User: The target is a polyhydroxyalkanoic acid system protein from Zooshikellaceae: MANIEIKRTHGTTIEKAKQAVQQIADEMQSSMGLTCQWDSDYHLTFKQTGVQGSIKVTEERVEIDVKLNAIMKAFKGTIEQQINQRLDKLIKS

The starting design is a nanobody: QLQLVESGGGLVQAGGSMRLSCAASRNIAGFIMGWHRQAPGKQRELVAKIFFEFTTYADSVKGRFTISRDNTKNTVYLQMNSLKVEDTAVYYCAAYDLSTSTDYWGQGTQVTVSS

Backbone model:
Amino acid sequence: MANIEIKRTHGTTIEKAKQAVQQIADEMQSSMGLTCQWDSDYHLTFKQTGVQGSIKVTEERVEIDVKLNAIMKAFKGTIEQQINQRLDKLIKS
Amino acid sequence: QLQLVESGGGLVQAGGSMRLSCAASRNIAGFIMGWHRQAPGKQRELVAKIFFEFTTYADSVKGRFTISRDNTKNTVYLQMNSLKVEDTAVYYCAAYDLSTSTDYWGQGTQVTVSS
Repeated sequence: MANIEIKRTHGTTIEKAKQAVQQIADEMQSSMGLTCQWDSDYHLTFKQTGVQGSIKVTEERVEIDVKLNAIMKAFKGTIEQQINQRLDKLIKS
Repeated sequence: QLQLVESGGGLVQAGGSMRLSCAASRNIAGFIMGWHRQAPGKQRELVAKIFFEFTTYADSVKGRFTISRDNTKNTVYLQMNSLKVEDTAVYYCAAYDLSTSTDYWGQGTQVTVSS
């Protein structure tokens, strides 16, 4: 099983970081057909065939974990790059 | 069943461009779509794959070829730029259904790059 693990200091308020995460989730839902759900105020889970994971928002960081099945492993690099690009856009300035 | 029909192949001069199309008989949005090629005397090799907006390419074609799709037309494309004689091959469209682990293949289209 291939994993993507990203921990990014957001440098903003937890609420602004949550808003950025919501936007990333919406965009990934459109691009990958993910089903996204907030399991608690600051913990979001998502899934699609062959892809599952979570986003946790803390006072300091956004923490993203993605698990890919063997078939989706071929796309690990491009998925990770897209997540990082979205984070760069939305929580760094 | 999923049927795939390639088109757009032919003769092109080295340095030129060509666009291949793969028409699918039904909705391809949930499939991993790809292009493979087989040159004379060689094994079939992966050229590119696409799943939603995510792509991967063989090293030999990175920066020169672009895979894309139009789900409203059930069509996958391969834009080939800066073509080389070494790109001469039969190009095959392929689809993989994650839910059934089933492969589907087209009949292929010939691309010939002349110097």

How does it sit on the target?

Expert: It covers a mostly helical, hydrophobic patch. Numbering each chain sequentially, without an antibody scheme, binder Ile32 in CDR1 and Lys49, Phe51, Phe54 and Thr56 in CDR2 surround target Phe75. In CDR3, Tyr96 and Leu98 rest against target Ile71. All structures and binding effects here are predictions, so experiments might show something different.

User: If the F51L+F54S variant were made, would it lose grip on the target?

Expert: Yes, its predicted grip loosens. Binder Phe51 lies against target Met72 and Phe75, while binder Phe54 reaches target Met32, Phe75, Thr78, Ile79 and Gln82. Removing both rings probably costs hydrophobic packing, though the candidate has no reliable pose. The starting design remains the parent, the one to build on.

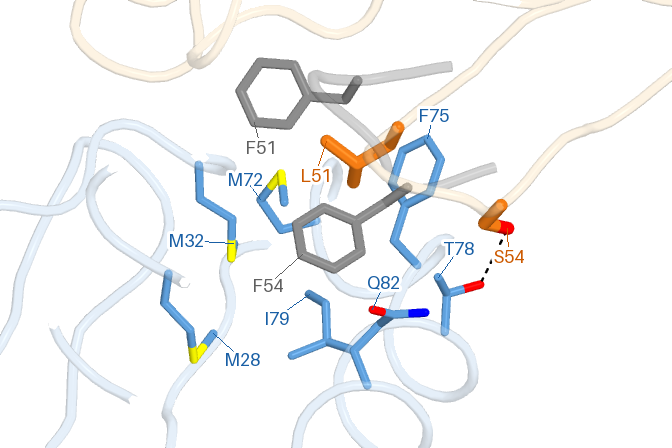
F51L+F54S near target Met32, Met72 and Phe75, with old side chains gray, new ones orange and target residues blue. Dashes in these pictures mark polar contacts in a single prediction; a bond that most other predictions lack is treated as absent in the text.

User: Is I50F+E53S a gain-of-affinity pair?

Expert: No, it reduces predicted affinity. In the parent's CDR2, Ile50 only grazes target Phe75, and Glu53 leans on target Ser31. The candidate's placement is uncertain, and the added bulk cannot be separated from the lost charge.

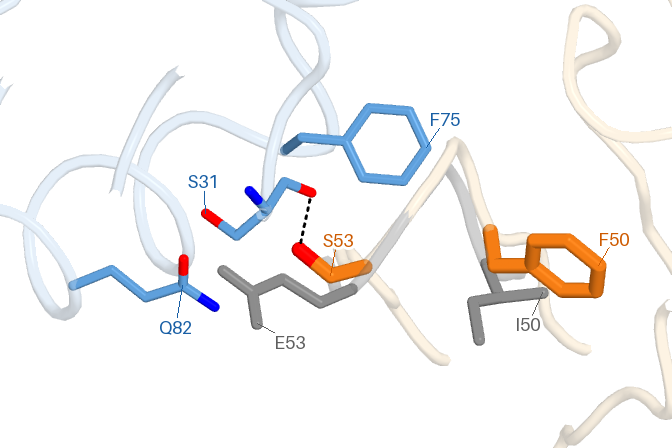
I50F+E53S with target Ser31, Phe75 and Gln82.

User: Would F52S+F54H tighten or loosen the grip?

Expert: Loosen it, as modelled. Binder Phe52 covers target Ser31 and Met32, alongside the binder's Phe54. More polar replacements plausibly suit this oily surface less well, but their contacts are unresolved.

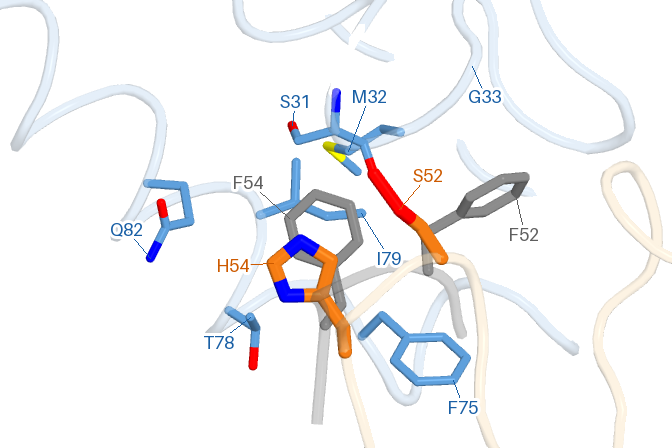
F52S+F54H with target Ser31, Met32 and Phe75.

User: Tell me plainly whether E53D+F54H helps or harms binding.

Expert: It harms predicted binding. Aspartate shortens the side chain beside target Ser31, and histidine replaces the broadly packed binder Phe54 with a smaller, polar ring. No dependable pose emerges. Losing Phe54 is a recurring suspect, although these pairs do not isolate it.

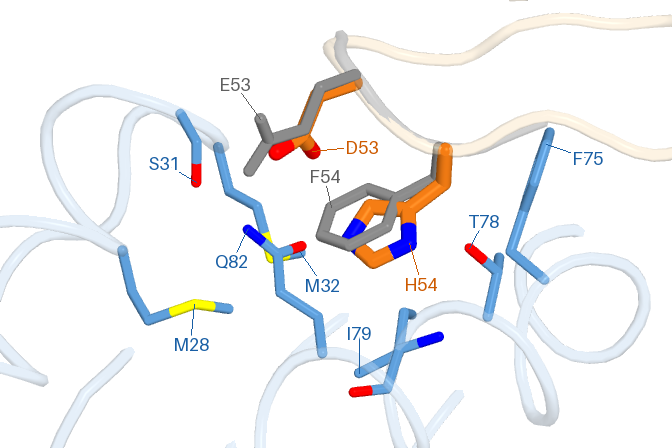
E53D+F54H laid onto the parent's pose, with target Ser31, Met32 and Phe75.

User: Would a variant with only F51V lose grip?

Expert: Yes, its grip is expected to loosen. Valine keeps binder position 51 hydrophobic but may be too short to reach target Met72 and Phe75 as the ring does. There is no trustworthy pose to confirm that.

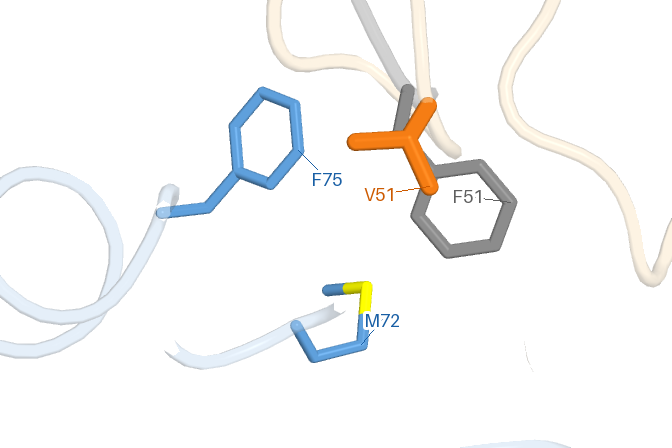
F51V with target Met72 and Phe75.

User: Is F51E a gain-of-affinity substitution?

Expert: No, computed affinity falls. Where the glutamate settles is unclear, but burying a charge against target Met72 and Phe75 would probably be costly, since neither can compensate for the water it gives up.

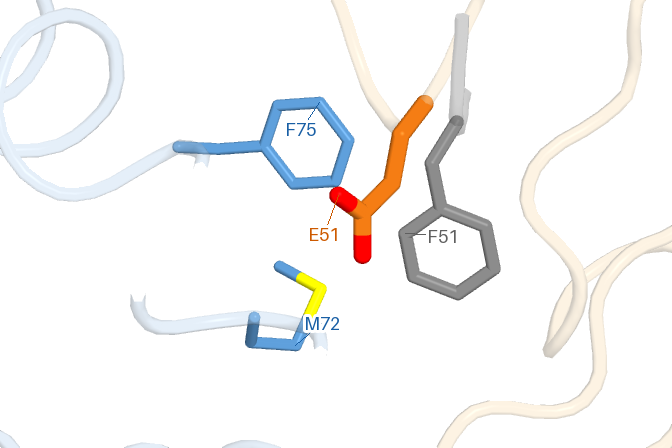
F51E with target Met72 and Phe75.

User: Would T56V tighten or loosen the grip?

Expert: Tighten it, by prediction. Binder residue 56 touches target Phe75 before and after. Valine has threonine's branched shape with a methyl replacing the hydroxyl, which likely suits an aromatic neighbor better. Binder Phe52 also picks up target Gly33. This candidate becomes the parent.

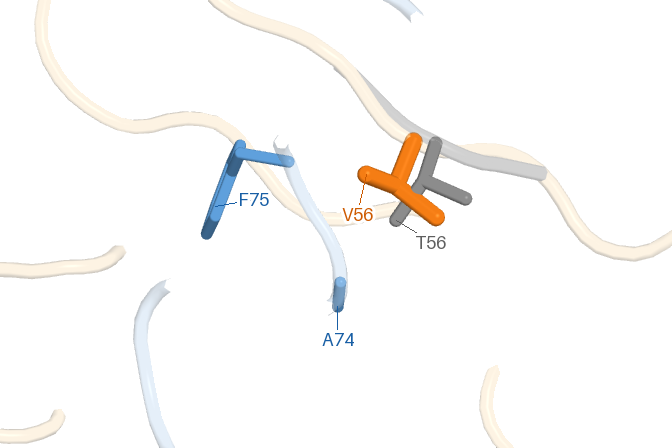
T56V with target Ala74 and Phe75.

User: Plainly, does F51W help or harm binding?

Expert: It helps predicted binding. Binder Trp51 keeps target Met72 and Phe75 and extends to target Met32, Gln48 and Val51. The larger ring seems to fill available space, consistent with the smaller valine faring poorly. Elsewhere, binder Leu98 gains target Met72, while binder Phe52 leaves target Gly33. F51W joins T56V in the parent.

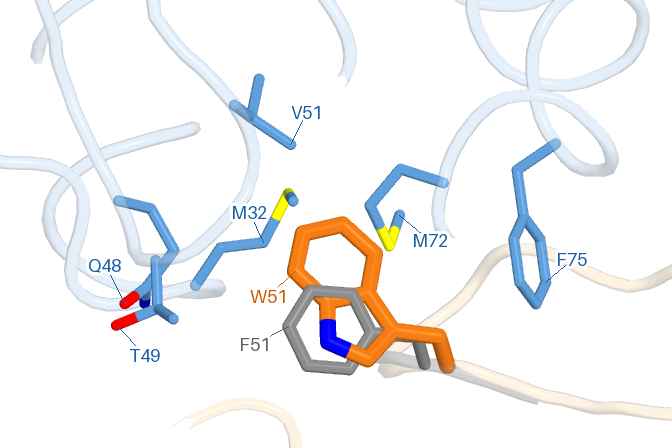
F51W with target Met32, Gln48, Val51, Met72 and Phe75.

User: If Y96F were made, would the binder lose grip?

Expert: No, its modelled grip stays about the same. Either ring in CDR3 rests on target Ile71, suggesting that the hydroxyl contributes little. Binder Phe52 gains contact with target Ser31 without evident benefit, and the change is not kept.

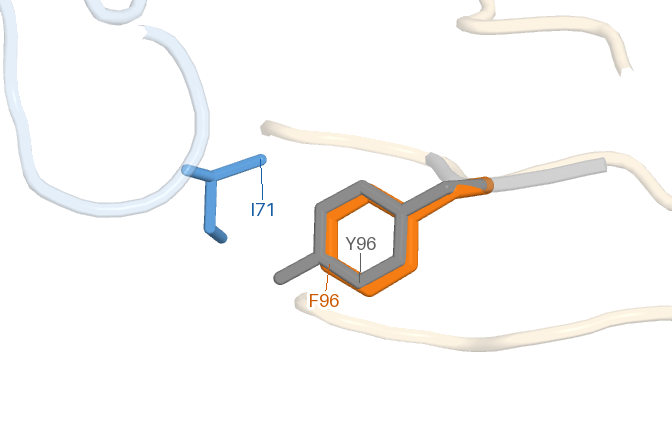
Y96F with target Ile71.

User: Does K49I raise affinity?

Expert: No, predicted affinity drops sharply. Binder Lys49 lies against target Phe75, and the isoleucine candidate cannot be placed reliably. Lysine may offer a long, flexible chain or a charge attracted to the ring face, both of which isoleucine lacks. Extra hydrophobicity alone is apparently not enough here.

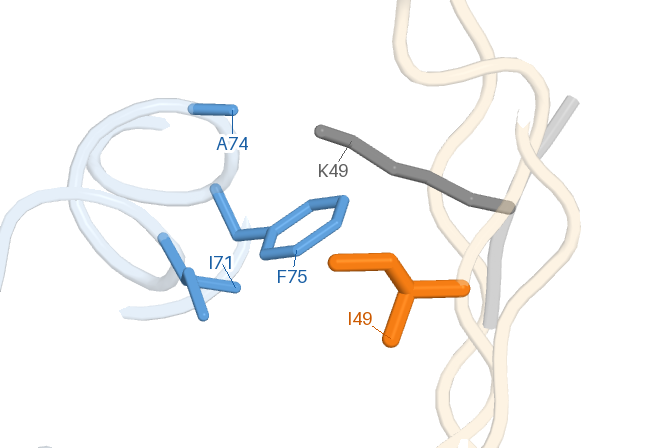
K49I with target Ile71, Ala74 and Phe75.

User: Would Y96F+S99R tighten or loosen the grip?

Expert: Neither, likely, going by the prediction. Binder Phe96 still meets target Ile71, and Arg99, like the serine it replaces in CDR3, only brushes target Thr49. A salt bridge that the current parent makes from binder Glu53 to target Arg86 disappears at little apparent net cost. The parent stays.

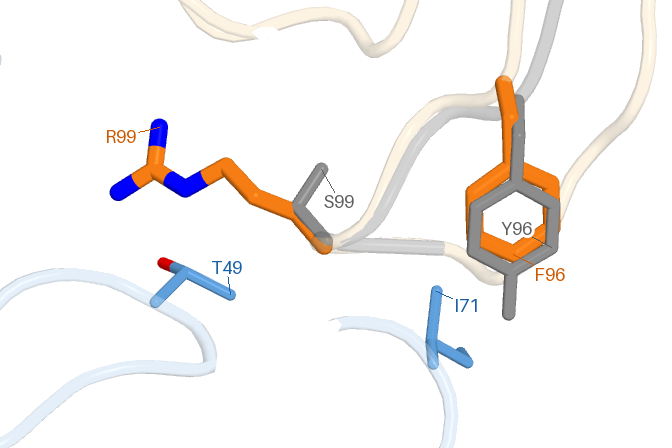
Y96F+S99R with target Thr49 and Ile71.

User: Tell me whether F54Y helps or harms.

Expert: It harms computed binding. Binder Tyr54 retains all of phenylalanine's partners and adds packing and a hydrogen bond with target Ser31, so the contacts do not explain the loss. One possibility is that partly burying the hydroxyl costs more than the bond returns.

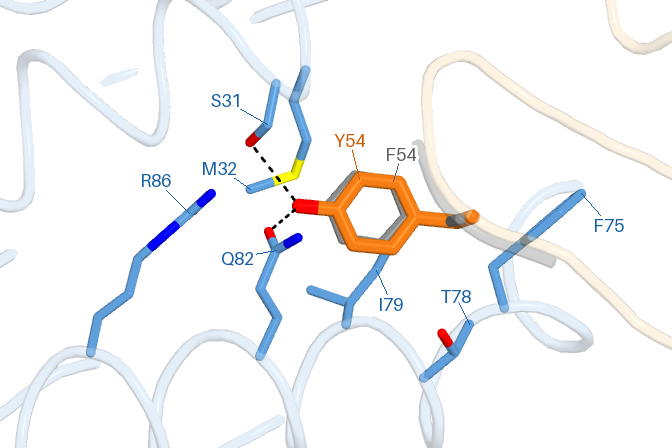
F54Y with target Ser31, Met32, Phe75 and Gln82.

User: If M33L+E53N were made, would it lose grip?

Expert: No, its predicted grip tightens. Binder Glu53 touches target Gln82 and pairs with target Arg86, whereas Asn53 makes a hydrogen bond to Gln82 involving the backbone. Binder residue 33 in CDR1 has no consistent target contact in either form, though neighboring Ile32 gains target Met72. The new bond or a subtle loop adjustment could be responsible, so neither change gets sole credit. Both enter the parent.

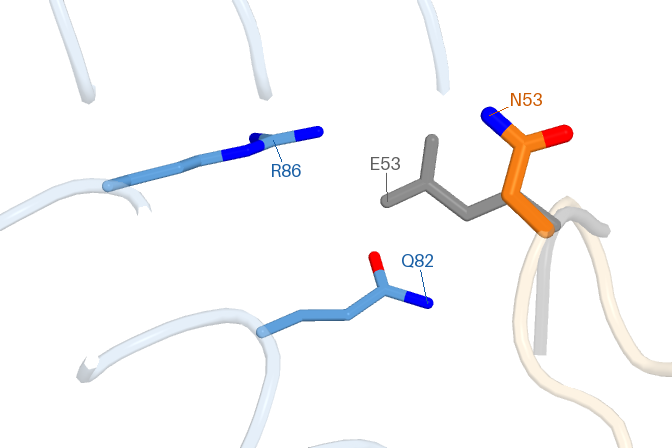
E53N with target Gln82 and Arg86.

User: Is T55A a gain-of-affinity change?

Expert: No, expected affinity is essentially unchanged. Binder Thr55 in CDR2 skims target Phe75 and Thr78, and alanine skims only Thr78, so there seems little to lose. The parent keeps threonine.

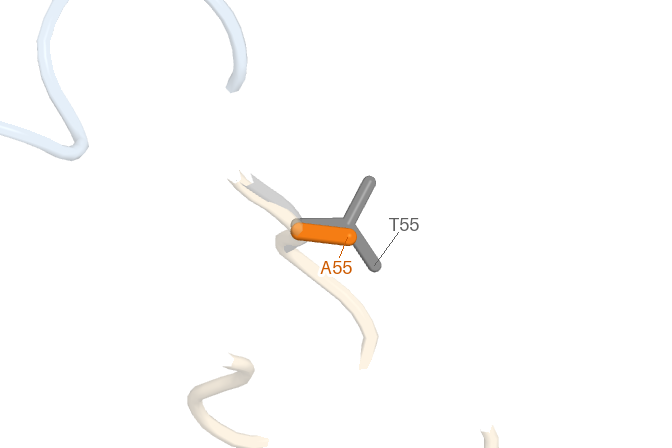
T55A, with no target residue close enough to be drawn.

User: Would I50L+L98T tighten or loosen the grip?

Expert: Loosen it greatly, as modelled. Binder residue 50 remains at the margin of target Phe75. Binder Leu98 nestles against target Ile71 and Met72, but Thr98 gives up both and merely grazes target Thr49. That lost packing is the likelier cause, although I50L may contribute.

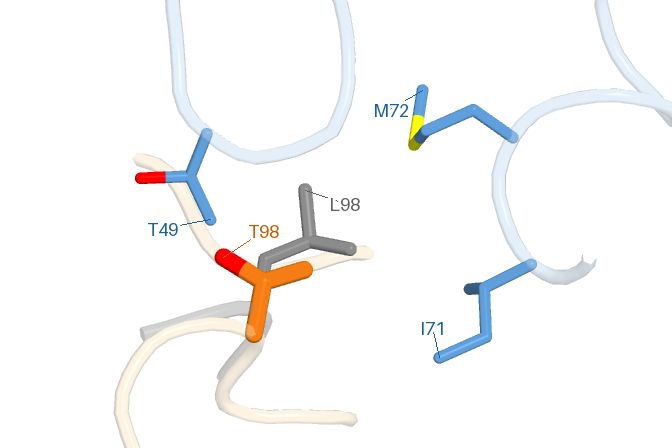
L98T with target Thr49, Ile71 and Met72.

User: Plainly, does F54V help or harm binding?

Expert: It harms predicted binding. Binder Val54 holds target Met32, Phe75 and Thr78 but no longer reaches Ile79 or Gln82. Binder Asn53 trades its bond with target Gln82 for a backbone-to-backbone bond with target Ser31. Binder Phe52 gains target Gly33 and Gln48, while binder Ile32 loses target Met72. The rearrangement apparently cannot make up for the missing ring.

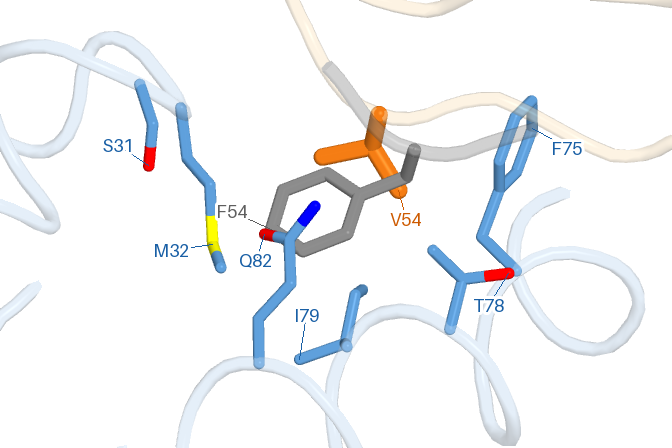
F54V with target Met32, Phe75, Thr78, Ile79 and Gln82.

User: Which design comes out best overall?

Expert: The one carrying M33L+F51W+E53N+T56V. Its predicted binding is far better than the starting design's, with moderate confidence in the modelled interface. Its sequence is: QLQLVESGGGLVQAGGSMRLSCAASRNIAGFILGWHRQAPGKQRELVAKIWFNFTVYADSVKGRFTISRDNTKNTVYLQMNSLKVEDTAVYYCAAYDLSTSTDYWGQGTQVTVSS

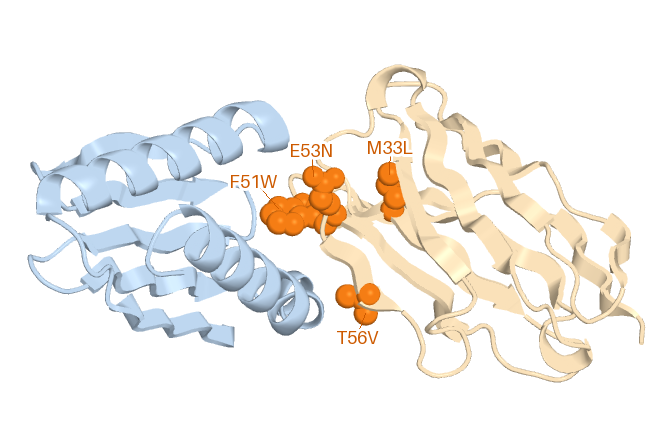
The whole final complex, with the target pale blue, the binder pale orange and side chains that differ from the start as orange spheres.

User: What does this target want from a binder?

Expert: The predictions favor close, largely hydrophobic packing around target Phe75. On the binder, that means a broad tryptophan at 51, a plain phenylalanine at 54, a small nonpolar valine at 56 and lysine retained at 49. Binder Ile32, Phe52 and Leu98 extend the cover over target Met32, Ile71 and Met72, and either tyrosine or phenylalanine serves at binder position 96. Binder Asn53 is favored together with Leu33, even without the salt bridge.

They argue against a small or acidic side chain at binder position 51, valine or tyrosine at 54, and isoleucine at 49. Small polar residues at 52 and 98 also look risky, though that evidence comes only from paired changes. The replacements tried at the binder's peripheral positions 55 and 99 offer no clear predicted gain.